A lone glutamate, the only acidic residue in the site, sits on a loop beside an exposed strand and a largely hydrophobic helix face. This surface belongs to a DUF6968 domain-containing protein from Pseudomonadota, and the binder is a nanobody. All complexes here are modelled, and all outcomes are predicted from them rather than measured.

Target sequence: MAVGQLNQNWIAQRTLLAMDADGREFALTFGVGAPYETGTGECACAVLLDGLERAPHVLFGVDTWQALQLGVQFAIHMLQGFVAQGGQLLWPQEREPMAISELIPAMLPPLAR

Starting nanobody: EVQLVESGGGLVQTGGSLRLSCTASGSISSFFTMGWYRQVPGTQYELVAGIFGGGTIHYEDSVKGRFTISRDNAKNTLYLQMNSLKPEDTGMYYCAGQSFSGPSRSWGQGTQVTVSS

Numbering is sequential along each chain, with no antibody scheme. The binder's framework lies against target loop residues Thr40 to Glu42, CDR2 covers target Gly61 and Val62, and CDR1 and CDR3 reach the strand and helix. Each mutant is made from, and compared with, the working design, the best so far.

## Phe100 to Asn

The Phe100 to Asn mutant is predicted to bind more weakly than the starting design. In CDR3, Phe100 rests against target helix residues Leu70, Gln73, Phe74 and His77. Asn cannot be placed reliably, but a small polar amide probably covers this surface poorly. Phe100 stays.

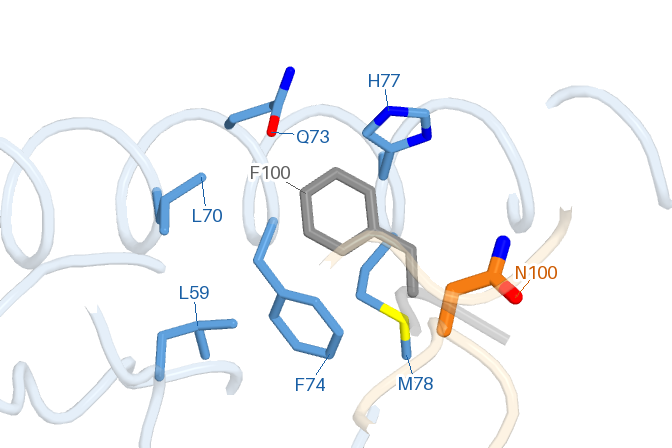
Phe100 to Asn near target Leu70, Gln73, Phe74 and His77, with the old side chain gray, the new one orange and target residues blue. Throughout, dashed lines are the polar contacts of just the one model drawn; the discussion ignores those that don't recur across predictions.

## Arg105 to His

Once Arg105 to His is introduced, predicted binding becomes far weaker. This CDR3 arginine forms a salt bridge with target Glu42 and leans on target Phe60. The position of His is uncertain, but being shorter and mostly neutral, it likely forfeits the charge pair. Arg105 is kept.

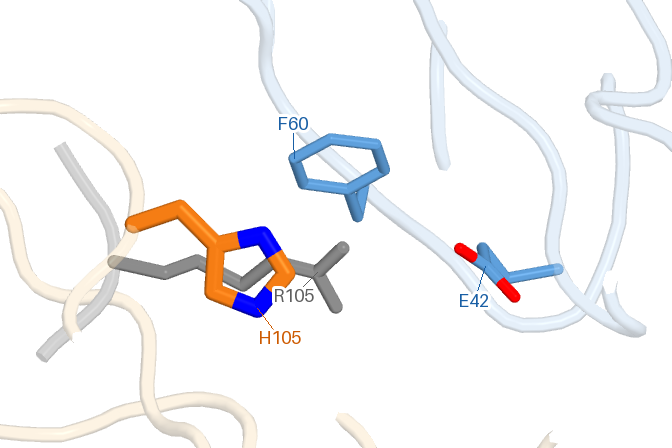
Arg105 to His, with target Glu42 and Phe60.

## Phe100 to Trp

Computed binding under Phe100 to Trp is roughly preserved. Trp still meets target Gln73, Phe74 and His77 but leaves Leu70, while binder Pro103 trades contact with target Phe74 for a backbone hydrogen bond to target His57. Either aromatic seems to suit the helix, and without a gain, Phe100 remains.

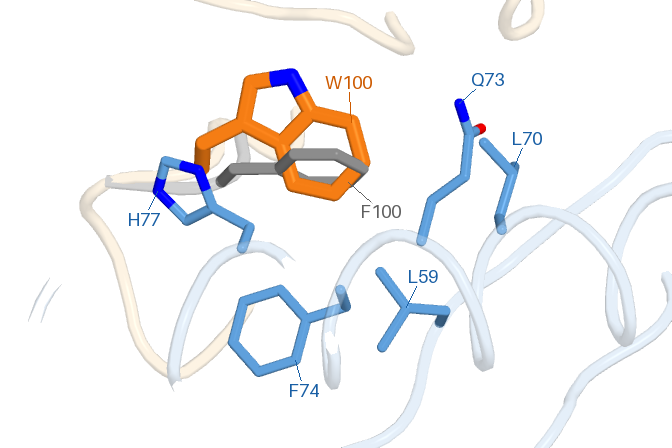
Phe100 to Trp, with target Leu70, Gln73, Phe74 and His77.

## Thr56 to Ile

The Thr56 to Ile mutant is predicted to bind more strongly. In CDR2, Thr56 has no stable contact, whereas Ile reaches target Val62, plausibly because hydrocarbon suits valine better than a hydroxyl does. Binder Phe100 also picks up target Leu59. Ile56 joins the working design.

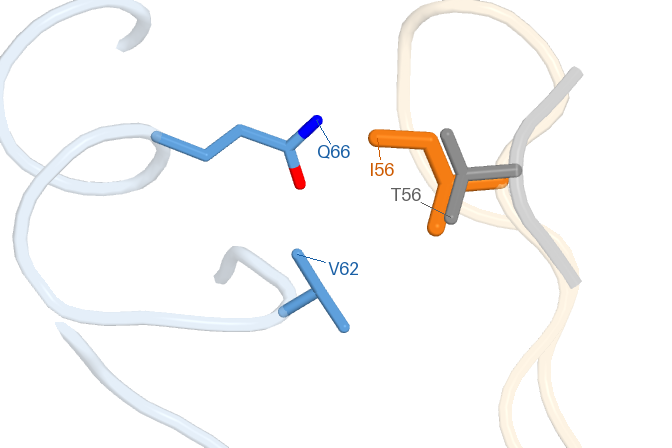
Thr56 to Ile, with target Val62 and Gln66.

## Gln98 to Tyr

With Gln98 to Tyr, the nanobody becomes a far weaker binder in the model. From CDR3, Gln98 hydrogen bonds to the target backbone at Val58 and Phe60 and lies against Leu59. Tyr has no dependable placement; its rigid ring may not fit beside the strand. Gln98 stays.

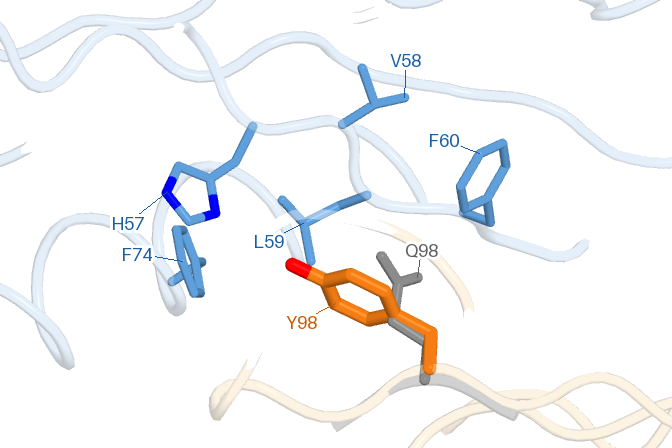
Gln98 to Tyr, with target Val58, Leu59 and Phe60.

## His58 to Lys

Predicted binding under His58 to Lys is improved. Both residues touch target Val62 from CDR2, but Lys adds a hydrogen bond to the backbone of target Gly41. Its long, flexible chain apparently brings an amine within reach of that loop. Lys58 is carried forward.

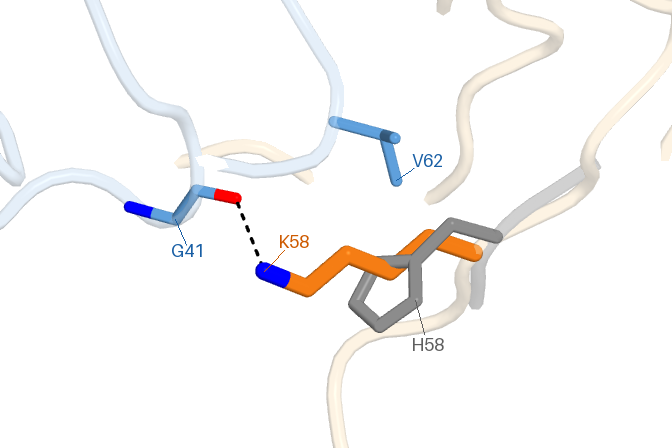
His58 to Lys, with target Gly41 and Val62.

## Phe52 to Met

The Phe52 to Met mutant has far weaker computed binding. In the working design, this CDR2 ring covers target Glu42, Gly61 and Val62; Met contacts Val62 and Gln66 instead. Binder Thr33 and Gln98 lose hydrogen bonds to the target backbone at Phe60 and Val58 respectively, suggesting that the ring also steadies its neighbours. Phe52 is retained.

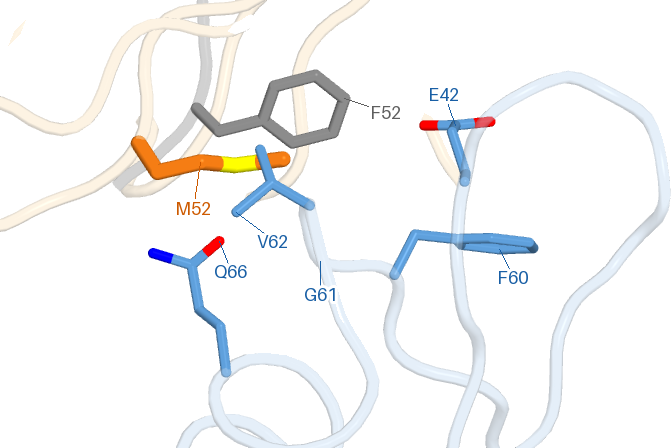
Phe52 to Met, with target Glu42, Gly61, Val62 and Gln66.

## Ile56 to Phe

Once Ile56 to Phe is introduced, expected affinity falls. Both side chains sit against target Val62, so the contacts do not explain the difference. A compact, branched shape may simply fit better, and Ile56 stays.

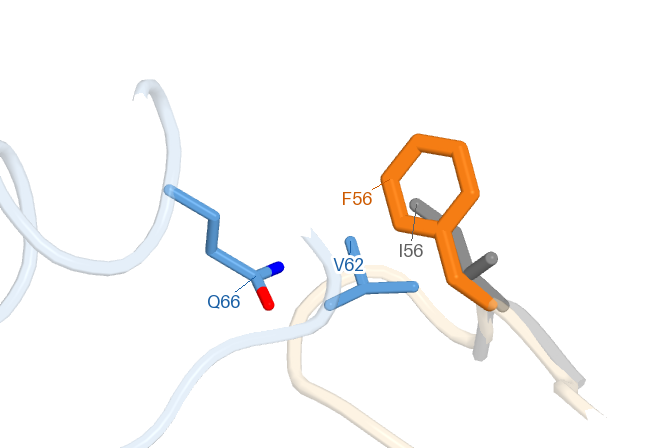
Ile56 to Phe, with target Val62 and Gln66.

## Phe52 to Val

Modelled binding under Phe52 to Val is severely impaired. Like Met, Val touches target Val62 and Gln66 but abandons Glu42 and Gly61. Binder Thr33 and Gly53 lose their hydrogen bonds to the target, and a new one from binder Lys58 to the target Val62 backbone evidently cannot compensate. Phe52 remains.

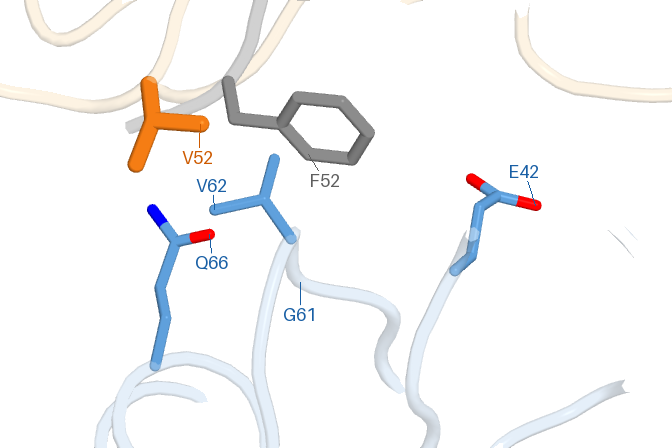
Phe52 to Val, with target Glu42, Gly61, Val62 and Gln66.

## Lys58 to Glu

The Lys58 to Glu mutant is predicted to bind less tightly. Glu still contacts target Val62 but cannot donate a hydrogen bond to the target Gly41 backbone. Repulsion from nearby target Glu42 may add to the cost. Lys58 is kept.

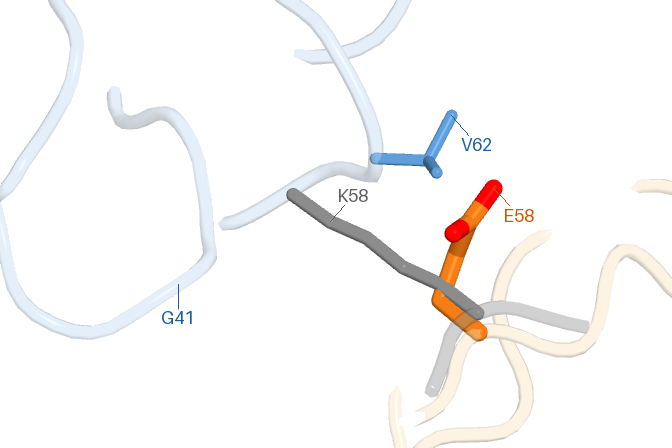
Lys58 to Glu, with target Gly41 and Val62.

## Gln98 to Ser

With Gln98 to Ser, predicted binding becomes neither clearly tighter nor weaker. Ser gives up the strand hydrogen bonds and only grazes target Phe60. However, binder Ser104 now contacts target Val58 and bonds to its backbone, so a neighbour may be covering the loss. The working design keeps Gln98.

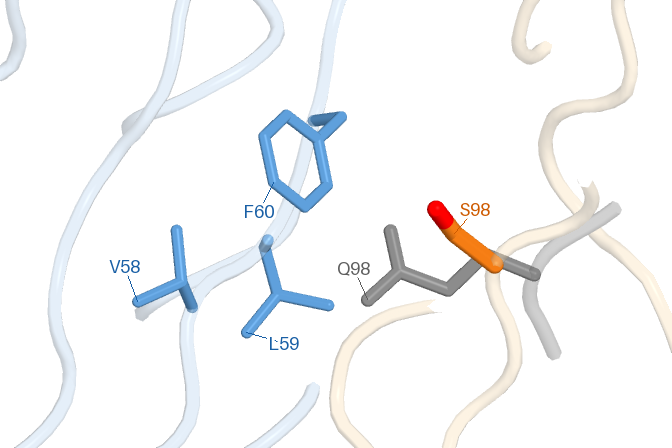
Gln98 to Ser, with target Val58, Leu59 and Phe60.

## Phe32 to Leu

Computed binding under Phe32 to Leu is impaired. In CDR1, Phe32 spans target Leu59 and Leu70, while the smaller Leu just brushes Leu70, probably leaving this hydrophobic patch underfilled. Binder Phe100 also leaves target Leu70, and binder Thr33 loses its strand hydrogen bond. The mutation is set aside.

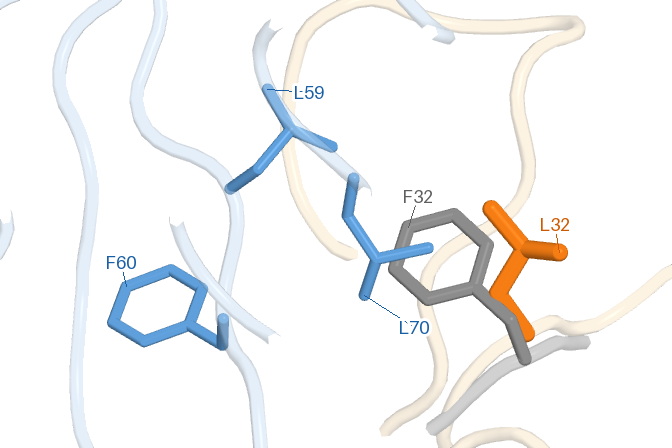
Phe32 to Leu, with target Leu59, Phe60 and Leu70.

## Phe52 to Leu

The Phe52 to Leu mutant is expected to bind far more weakly. Leu repeats the shift from target Glu42 and Gly61 toward Gln66, and binder Thr33 again loses its hydrogen bond. Hydrophobicity alone seems insufficient: a flat ring can lie closely over a glycine, as Met, Val and Leu apparently cannot. Phe52 stays.

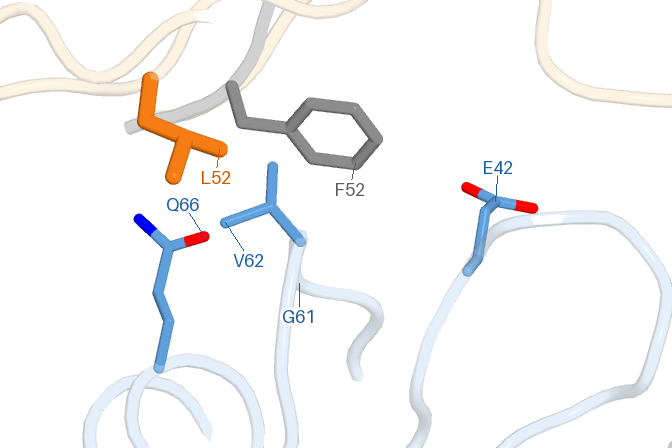
Phe52 to Leu, with target Glu42, Gly61, Val62 and Gln66.

## Positions 32, 52 and 103

Once Phe32 to Leu, Phe52 to Arg and Pro103 to Gly are introduced together, predicted binding becomes far weaker. Packing gives way to glancing contact in every CDR: Leu32 skims target Leu70, Arg52 target Gln66 and Gln69, and Gly103 target His57 and Phe74. Earlier mutants make the loss of Phe52 a likely cause, though it is not isolated here. None is adopted.

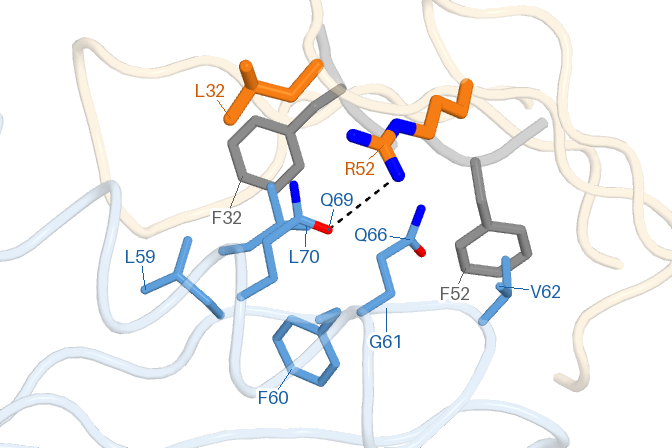
Phe52 to Arg and Phe32 to Leu, with target Leu59, Gly61, Val62, Gln66, Gln69 and Leu70.

## Positions 32, 33 and 53

Modelled binding under Phe32 to Leu, Thr33 to Asn and Gly53 to Tyr is improved. In CDR2, Tyr53 keeps glycine's backbone hydrogen bond to target Gln66 and adds packing against target Leu70. In CDR1, Asn33 preserves the bond to the target Phe60 backbone, while Leu32 only grazes target Leu59 and Leu70.

Since Leu32 alone is unfavorable, Tyr may be covering surface that Phe32 vacates, but no single mutation can be credited. All three enter the working design.

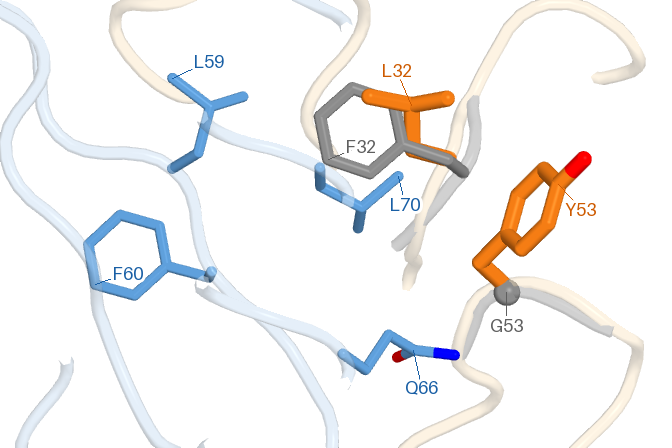
Phe32 to Leu and Gly53 to Tyr, with target Leu59, Phe60, Gln66 and Leu70.

## Positions 33, 53 and 58

The mutant combining Asn33 to Pro, Tyr53 to Phe and Lys58 to Met is predicted to bind far more weakly. Phe53 reproduces the contacts of Tyr. Pro33 and Met58 touch target Phe60 and Val62 respectively, but the hydrogen bonds to the target backbone at Phe60 and Gly41 disappear. Those missing donors plausibly explain the drop, though their effects cannot be separated. The working design is unchanged.

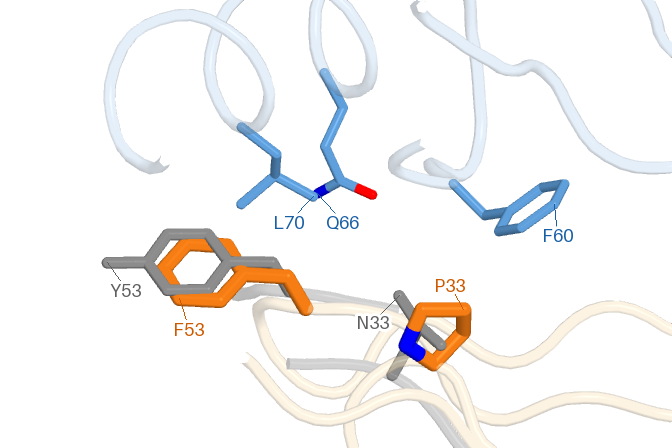
Tyr53 to Phe and Asn33 to Pro, with target Phe60, Gln66 and Leu70.

## Lys58 to His

Once Lys58 to His restores the starting residue, computed binding weakens. His scarcely reaches target Gly41 and Val62, and the backbone hydrogen bond is gone, again suggesting that reach matters here. Lys58 stays.

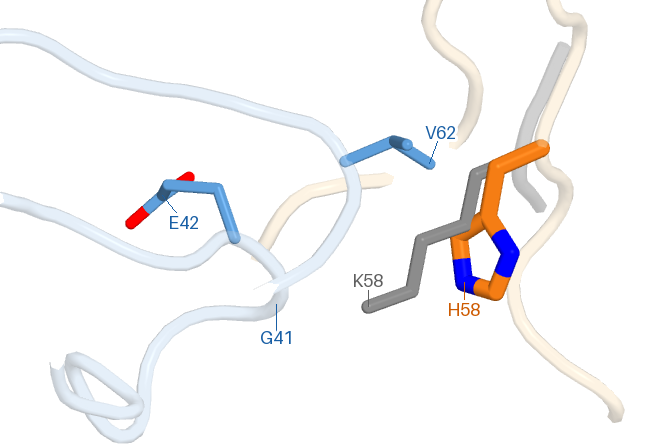
Lys58 to His, with target Gly41, Glu42 and Val62.

## What this target wants

The best design carries Phe32 to Leu, Thr33 to Asn, Gly53 to Tyr, Thr56 to Ile and His58 to Lys. It is predicted to bind far better than the start, with a confidently modelled interface.

Final nanobody: EVQLVESGGGLVQTGGSLRLSCTASGSISSFLNMGWYRQVPGTQYELVAGIFYGGIIKYEDSVKGRFTISRDNAKNTLYLQMNSLKPEDTGMYYCAGQSFSGPSRSWGQGTQVTVSS

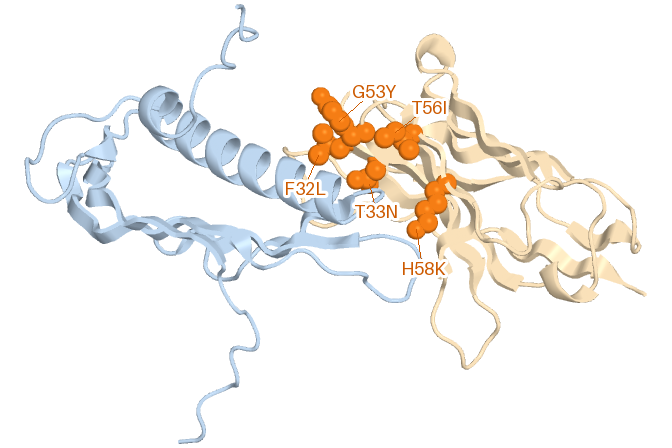
The final complex, with the target pale blue, the binder pale orange and side chains that differ from the start as orange spheres.

Around target Glu42, the predictions favor long, positive side chains: Arg105 for the salt bridge and Lys58 for the adjacent backbone. The binder's framework also holds this loop through Tyr37, Gln44 and Leu47, none of which is varied here.

For packing, they favor Phe52 over target Gly61, a compact Ile56 against target Val62, and Phe or Trp at position 100 on the helix. Tyr53 against target Leu70 is favored as a set with Leu32 and Asn33. Along the target strand, Asn33 and Gln98 supply hydrogen bonds, although Ser is tolerated at 98.

The predictions argue against aliphatic residues at binder position 52, His at 105, Tyr at 98, Asn at 100, Phe at 56, Glu or His at 58, and Leu at 32 on its own.